# Designing a nanobody against a metal-dependent transcriptional regulator

The surface this nanobody covers is almost entirely helical, with aromatic and aliphatic side chains lying among polar and charged ones. It belongs to a metal-dependent transcriptional regulator from Oscillospiraceae. All structures and outcomes here are computed, so they are plausible predictions that no experiment has checked.

Target sequence: MSAPMSTARLRYLLTIYQLGQGGPVRSVQIADRLDVTRASVNRMLAVLTREQVVQKEHYGRVQLTAQGLELASRCWRQYSDLCQVLESRLDLPAEQLSSQAIAVVADLGPDGVQGILDSVGRPA

Starting nanobody: QVQLVESGGGLVRTGGSLRLSCAASGSSLSFLITKWYRQAPGLQREWIATIYSNRDTRYASSVEGRFTGSRENEETVYLYLNNLEPEDTAVYYCEVLLFLKSRSYWGQGTQVTVSS

A model of the two together, with the target as the first chain:
Amino acid sequence: MSAPMSTARLRYLLTIYQLGQGGPVRSVQIADRLDVTRASVNRMLAVLTREQVVQKEHYGRVQLTAQGLELASRCWRQYSDLCQVLESRLDLPAEQLSSQAIAVVADLGPDGVQGILDSVGRPA
Amino acid sequence: QVQLVESGGGLVRTGGSLRLSCAASGSSLSFLITKWYRQAPGLQREWIATIYSNRDTRYASSVEGRFTGSRENEETVYLYLNNLEPEDTAVYYCEVLLFLKSRSYWGQGTQVTVSS
Repeated sequence: MSAPMSTARLRYLLTIYQLGQGGPVRSVQIADRLDVTRASVNRMLAVLTREQVVQKEHYGRVQLTAQGLELASRCWRQYSDLCQVLESRLDLPAEQLSSQAIAVVADLGPDGVQGILDSVGRPA
Repeated sequence: QVQLVESGGGLVRTGGSLRLSCAASGSSLSFLITKWYRQAPGLQREWIATIYSNRDTRYASSVEGRFTGSRENEETVYLYLNNLEPEDTAVYYCEVLLFLKSRSYWGQGTQVTVSS
């Protein structure tokens, strides 16, 4: 599995995944969803393209590559599962759930996160 | 701008059923965690159900076995209220943690009234 990614890259990856459901997404949709400038989106898309996680399409659209889609779907499930664990077991407030889950997924990577999820089990 | 709308409330006889919905308007953001609460006049707001994105659910003991939460799609959750009793009369609210947001969002509430 590749090295840990930044929380910013993870947020973009998951946003593209959610917006497109595997299909093309316009950069303006990403900017609106993340509340960032189009310049910031373009810079991150260049990074993700260099990493072969996304690919450019026509008319300002981007799409996850097969590799990007596999990574995004795994990270999405792990992010969602971590939010559930944090909510049900640690009673964390909403403003911490998402940011904490993103940080854990970004820092540990998918294999490390899966190890944590396997060890804590399912919420009752 | 994200707006949550609860709907499906109304007047029903004891023993009746209702289906409440919680849906986002003008947004395609996924519901990660949806919580249902109710507040009867003069009482504190009471948590009654949580629905997770993987479709797992949790219920307060006061409603377990009678209420069922389900995720319709990424942006809609239902709460089925069965075997309703007058004590279930309340305004029902949903609170949603949306994907990648650092806060939750609340709807305006939907009134459920159970008559004898």

Residues are numbered sequentially along each chain, without an antibody numbering scheme. The nanobody meets the target through its three binding loops, CDR1, CDR2 and CDR3. Every substitution is made in the nanobody, and each design is compared with its parent, the best design up to that point.

1. What does changing serine 28 to tyrosine in CDR1 do? The design is about level with the parent by the score. Ser28 only grazes target Arg33, while the longer tyrosine reaches target Gln21 and forms a hydrogen bond. That bond brings no clear benefit, and serine stays.

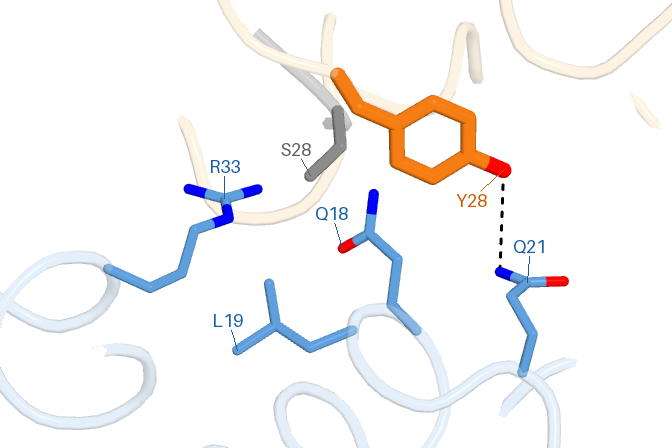
Serine 28 to tyrosine, with the old side chain gray, the new one orange, and target residues including Gln21 and Arg33 blue. Only one of the repeated predictions is pictured each time, with dashes for its possible hydrogen bonds; some don't hold up in repeat predictions, and the text doesn't count them.

2. How does serine 53 to threonine in CDR2 fare? The score is essentially unchanged. Both side chains make only glancing contact with target Ser80, so the added methyl group appears to find nothing useful to do. The parent is kept.

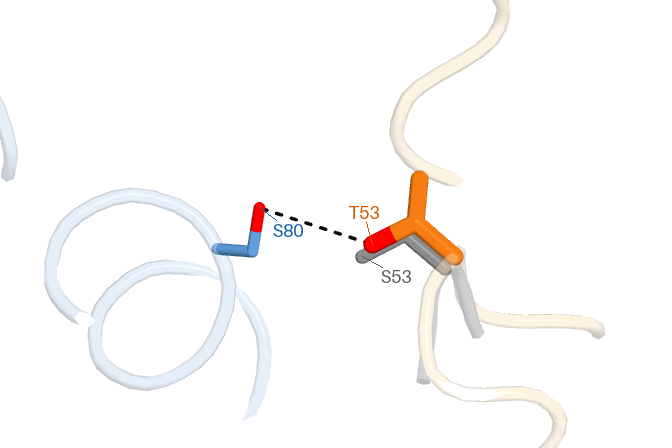
Serine 53 to threonine, beside target Ser80.

3. What happens when tyrosine 52 to histidine is paired with aspartate 56 to proline in CDR2? The pair is inferior by the score and is dropped. His52 still rests against target Gln84 but loses tyrosine's packing and hydrogen bond with target Glu87. Proline gives up aspartate's hydrogen bond to Gln84, although binder Arg55 now touches that residue. Either loss could be responsible.

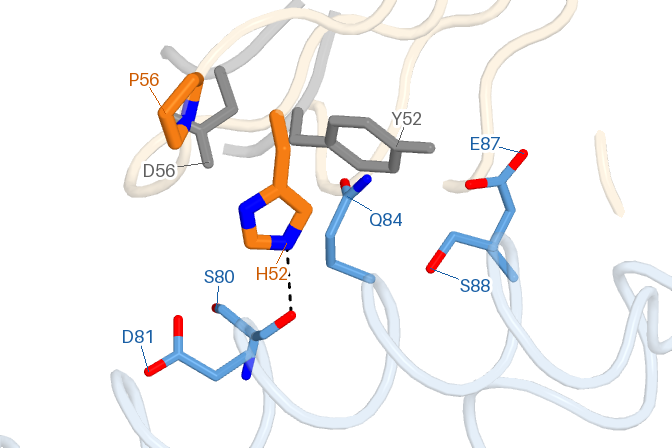
Tyrosine 52 to histidine and aspartate 56 to proline, near target Gln84 and Glu87.

4. What about tyrosine 52 to leucine alone? By the score it is far inferior, and tyrosine remains. Leucine has neither the ring nor the hydroxyl of Tyr52, which lies against target Gln84 and Glu87 and hydrogen bonds to the latter. Their loss is a plausible cause, but this design's placement is too uncertain for its contacts to be read.

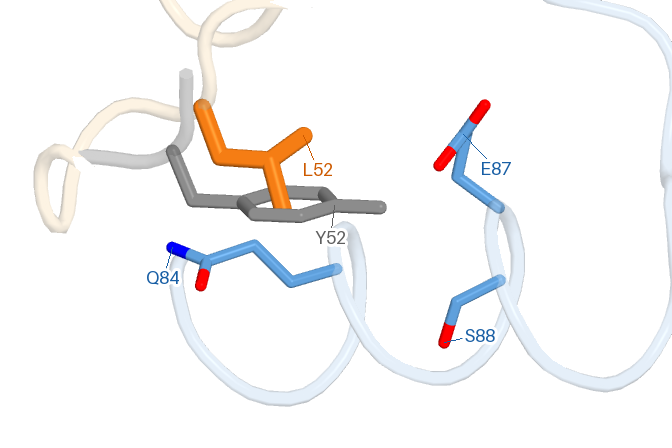
Tyrosine 52 to leucine, with target Gln84, Glu87 and Ser88.

5. How does CDR1 respond to leucine 32 to tyrosine? The score marks the design as inferior. Leu32 nestles against target Trp76 and Tyr79. Tyrosine leaves Trp76, contacts target Tyr79, Ser80 and Cys83, and hydrogen bonds to the backbone of the first two. Meanwhile, binder Leu100 loses its backbone hydrogen bond to Tyr79. The larger ring may disturb the surrounding fit, and it is not retained.

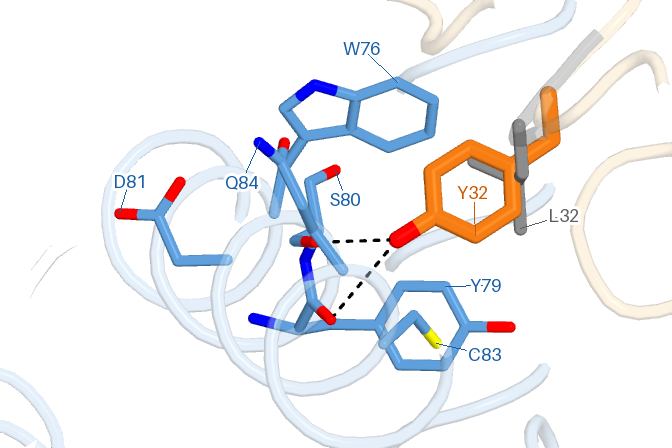
Leucine 32 to tyrosine, among target Trp76, Tyr79, Ser80 and Cys83.

6. What follows from serine 30 to methionine, also in CDR1? The score barely moves, so the parent stands. Methionine keeps serine's contact with target Trp76 but forfeits its hydrogen bond to target Gln18. More nonpolar surface beside the tryptophan may offset the missing bond.

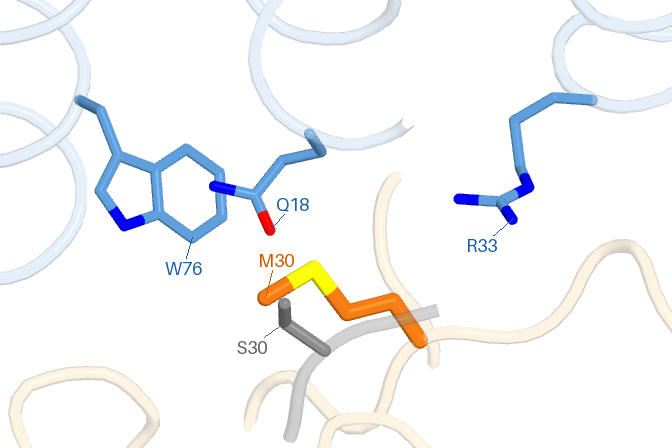
Serine 30 to methionine, near target Gln18 and Trp76.

7. What comes of tyrosine 52 to histidine in CDR2 with phenylalanine 99 to tyrosine in CDR3? The combination is inferior by the score and is set aside. This time His52 preserves the contacts with target Gln84 and Glu87, and binder Thr50 adds a hydrogen bond to Glu87. Tyr99 stays on target Trp76 and Tyr79 but loses Leu14 and Gln18, while binder Leu100 trades target Ile102 for Trp76. A hydroxyl may suit this largely nonpolar site poorly, though the histidine could also contribute.

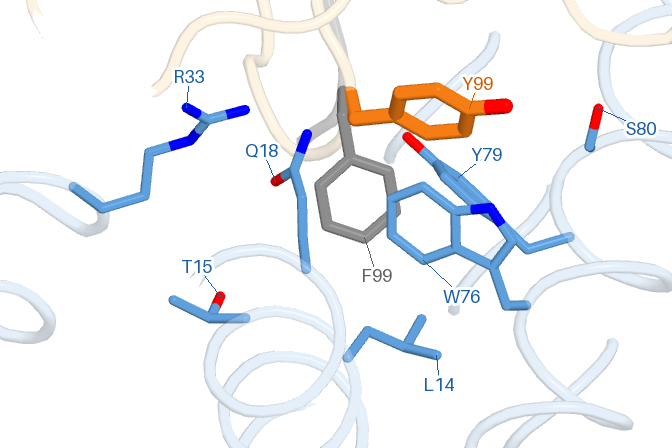
Phenylalanine 99 to tyrosine, with target Leu14, Gln18, Trp76 and Tyr79.

8. What is the effect of serine 102 to asparagine in CDR3? This design is superior by the score and becomes the parent. Serine just brushes target Glu95, whereas the longer amide comes lightly against target Ala94, Glu95, Ser98 and Ser99. It may complement this mostly polar patch, but such faint contacts do not fully explain the gain.

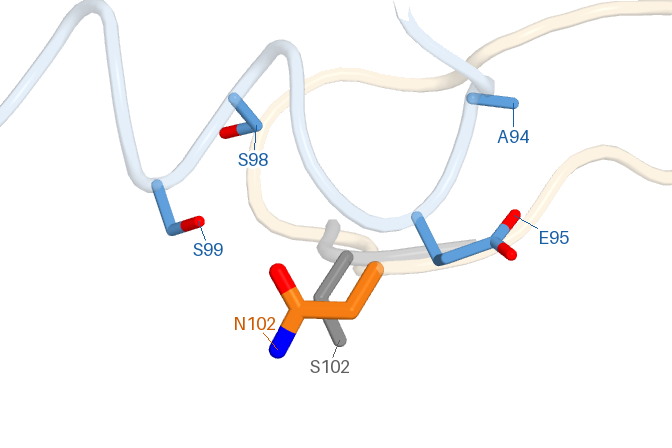
Serine 102 to asparagine, facing target Ala94, Glu95, Ser98 and Ser99.

9. How does CDR3 take asparagine 102 to tyrosine together with serine 104 to tryptophan? The result is far inferior by the score, and neither is kept. Where the old residues made only light contact, Tyr102 hydrogen bonds to target Arg11 and presses against Arg11, Ser98 and Ser99, and Trp104 lies on target Ala94. These added contacts do not explain the decline, although two bulky rings may be hard for the loop to accommodate.

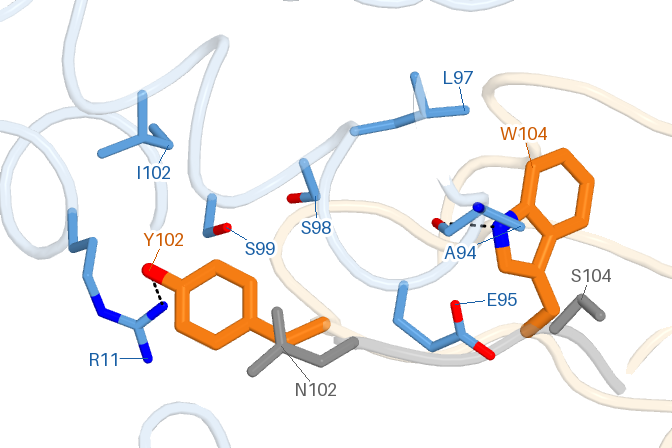
Asparagine 102 to tyrosine and serine 104 to tryptophan, near target Arg11, Ala94, Ser98 and Ser99.

10. Does leucine 100 to isoleucine in CDR3 make a difference? It proves inferior by the score, so leucine stays. In the current parent, Leu100 sits against target Arg33 and Leu34. Isoleucine keeps both and adds target Arg11, leaving no obvious cause in the contacts. Branching closer to the backbone might restrict the loop's shape.

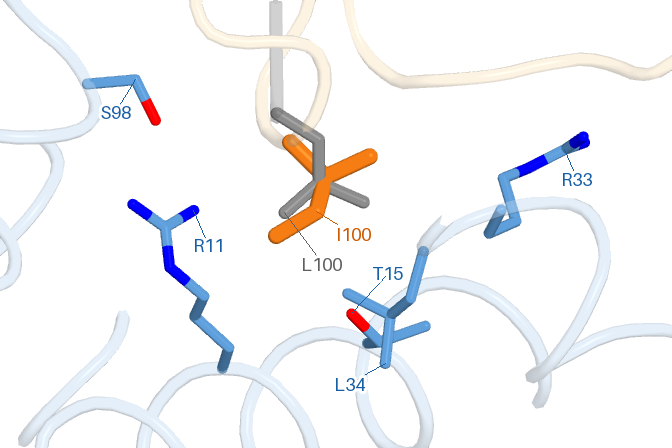
Leucine 100 to isoleucine, with target Arg11, Arg33 and Leu34.

11. What results from leucine 29 to phenylalanine in CDR1 plus aspartate 56 to asparagine in CDR2? The score rates the pair superior, and both are carried forward. Phe29 lies against target Arg33 as leucine did. Asn56 keeps the hydrogen bond to target Gln84 and now packs against it too, while binder Asn54 gains contact with target Ser80 and a hydrogen bond to Asp81. An aromatic ring can pair well with arginine, and removing a negative charge may help beside an acidic helix, but neither substitution can be credited alone.

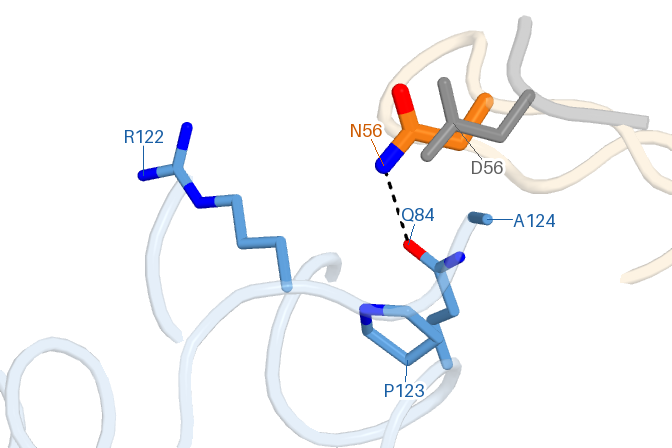
Aspartate 56 to asparagine, near target Gln84 and Arg122.

12. Where do phenylalanine 29 to aspartate and phenylalanine 99 to asparagine lead? They give a design far inferior by the score, which is discarded. Asp29 stays against target Arg33 and adds a salt bridge. Asn99, however, retains only Trp76 from the target patch of Leu14, Gln18, Trp76 and Tyr79. Binder Leu100 also shifts from target Arg33 and Leu34 to Thr15, and binder Asn54 leaves target Ser80. Lost aromatic packing at position 99 is a likely cause, though it is not tested separately.

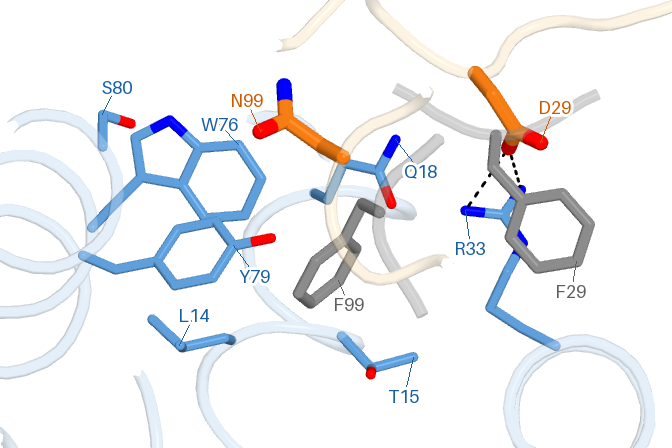
Phenylalanine 29 to aspartate and phenylalanine 99 to asparagine, with target Leu14, Arg33, Trp76 and Tyr79.

13. How does serine 30 to glutamate compare? It is inferior to the parent by the score and is not adopted. Contact with target Trp76 survives, but the hydrogen bond to target Gln18 disappears. Methionine lost that bond without penalty, so the trouble more probably lies in placing a charge beside the tryptophan. Among other shifts, binder Leu100 exchanges target Arg33 and Leu34 for Thr15 and Tyr79, and binder Asn54 loses target Ser80.

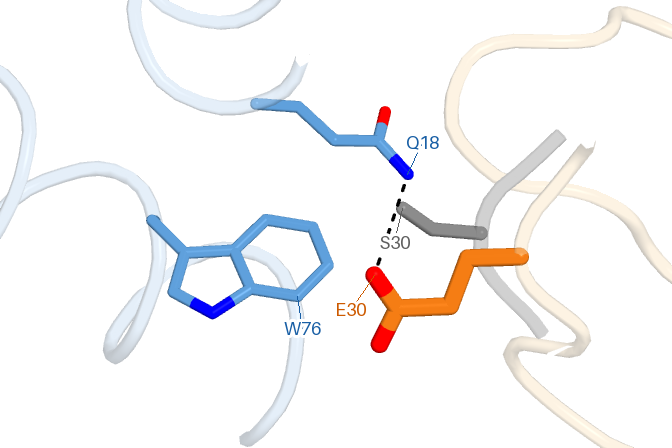
Serine 30 to glutamate, beside target Gln18 and Trp76.

14. What does arginine 58 to lysine do in CDR2? The two designs are roughly equal by the score, and arginine is retained. Either residue forms a salt bridge with target Glu87, suggesting that the shape of the positive group matters little here.

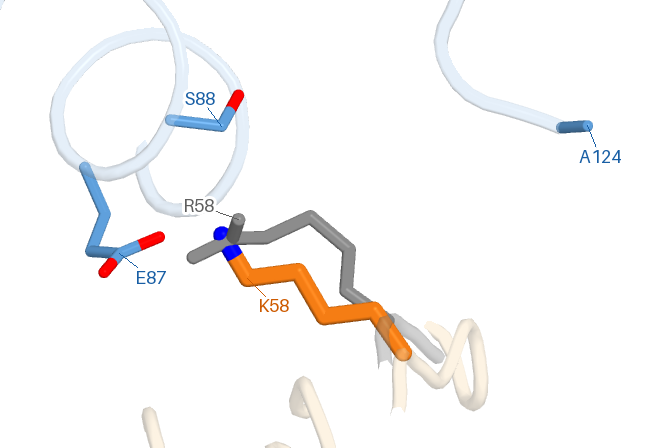
Arginine 58 to lysine, near target Glu87 and Ser88.

15. What if CDR3 receives both leucine 100 to tyrosine and asparagine 102 to arginine? By the score the design is inferior, leaving the parent in place. Tyr100 gives up target Arg33 and Leu34 for contact with target Thr15 and a backbone hydrogen bond to Ser98. Asn102 packs against target Glu95 in this parent, but arginine merely skims Glu95 and Ser99, forming no salt bridge. Either change could account for the decline.

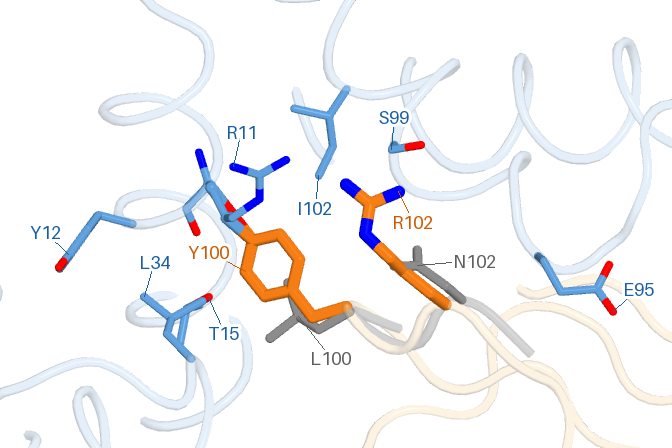
Leucine 100 to tyrosine and asparagine 102 to arginine, with target Thr15, Leu34, Glu95 and Ser99.

16. Does serine 28 to alanine matter? The score shows no real change, and serine stays. In this parent, residue 28 hydrogen bonds to target Arg33 through its backbone, which alanine does too. The side-chain hydroxyl therefore seems dispensable.

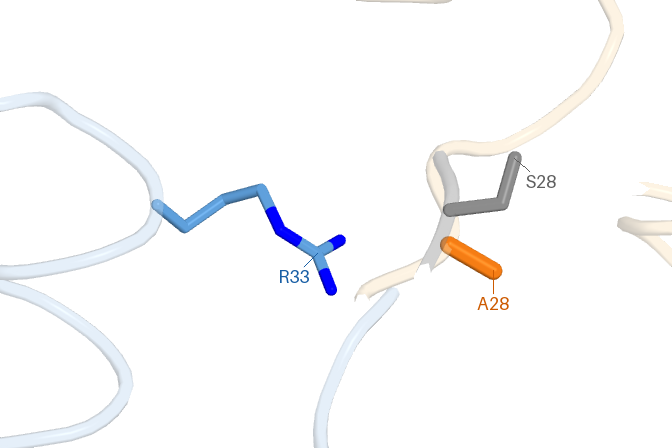
Serine 28 to alanine, next to target Arg33.

17. How does leucine 32 to isoleucine turn out? It is superior by the score, and this design becomes the parent. Leu32 by now packs only against target Tyr79, whereas isoleucine reaches Trp76, Tyr79 and Cys83. Binder Leu100 also gains contact with target Arg11. Since the two side chains share size and nonpolar character, the advantage probably comes from a shape that better fits this hydrophobic patch.

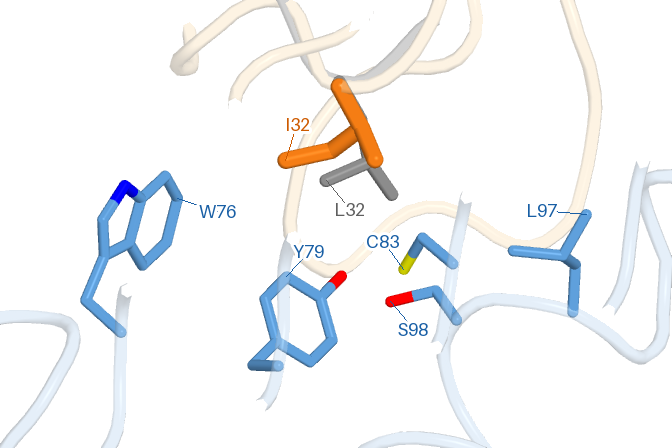
Leucine 32 to isoleucine, among target Trp76, Tyr79 and Cys83.

18. What happens with tyrosine 52 to threonine? The score places it far inferior, so tyrosine is kept. The short threonine touches target Gln84 but loses both the packing and the hydrogen bond with target Glu87. Binder Ile33 also parts from target Leu97, and binder Asn54 from target Ser80. A hydroxyl apparently cannot do the job without the ring's reach and surface.

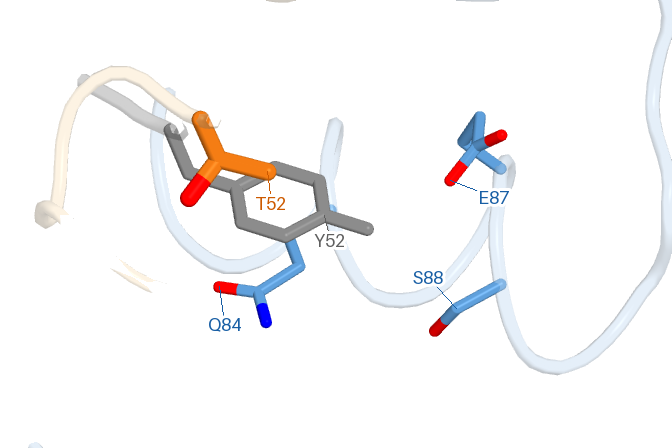
Tyrosine 52 to threonine, with target Gln84, Glu87 and Ser88.

19. What is the outcome of asparagine 54 to aspartate in CDR2? The design is far inferior by the score and is rejected. Asn54 rests on target Ser80 and hydrogen bonds to target Asp81 and Gln84. Aspartate lacks the amide's hydrogen bond donor and brings a negative charge close to Asp81, and binder Asn56 loses its hold on Gln84. Repulsion and lost bonds probably outweigh a new salt bridge with target Arg122.

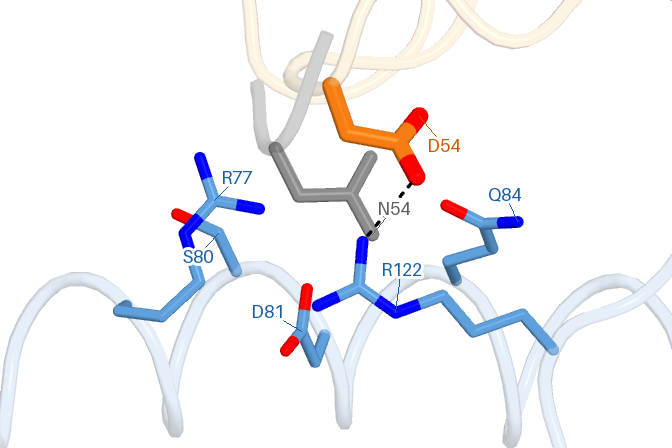
Asparagine 54 to aspartate, near target Ser80, Asp81, Gln84 and Arg122.

The best design overall is design 17, which is far superior to the starting nanobody by the score and has a confidently predicted interface. It carries leucine 29 to phenylalanine, leucine 32 to isoleucine, aspartate 56 to asparagine and serine 102 to asparagine.

Final nanobody: QVQLVESGGGLVRTGGSLRLSCAASGSSFSFIITKWYRQAPGLQREWIATIYSNRNTRYASSVEGRFTGSRENEETVYLYLNNLEPEDTAVYYCEVLLFLKNRSYWGQGTQVTVSS

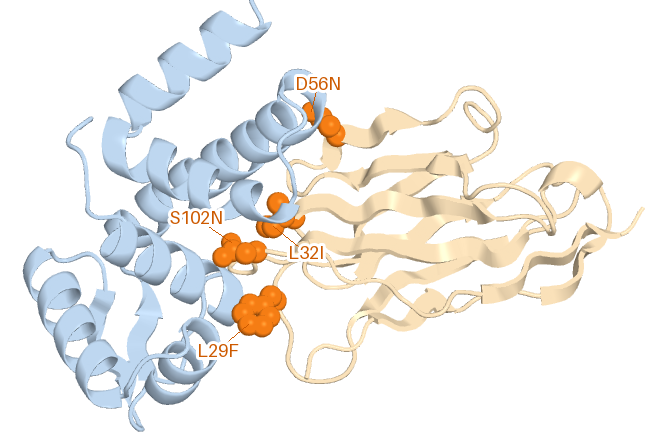
The whole final complex, with the target pale blue, the binder pale orange, and side chains that differ from the start as orange spheres.

What does this target want from a binder? The predictions favor well-fitted nonpolar side chains over target Trp76 and Tyr79, supplied by binder Ile32 and Phe99. They also favor keeping binder Leu100 against target Arg11, Arg33 and Leu34. Binder Phe29 lies on the same Arg33, although its benefit is seen only together with Asn56.

Along target Asp81, Gln84 and Glu87, they favor a polar network from CDR2: tyrosine at position 52 to reach Glu87, neutral amides at 54 and probably 56, and either arginine or lysine at 58, joining binder Lys35 in pairing with Glu87. Asparagine is preferred at binder position 102, beside target Glu95, while positions 28 and 53 tolerate the substitutions tried.

The predictions argue against negative charge at binder positions 30 and 54, leucine or threonine at 52, tyrosine at 32, and the bulky pairs tried across 100, 102 and 104. An extra hydrogen bond or salt bridge is no guarantee of better predicted binding, particularly when existing contacts are lost to make it.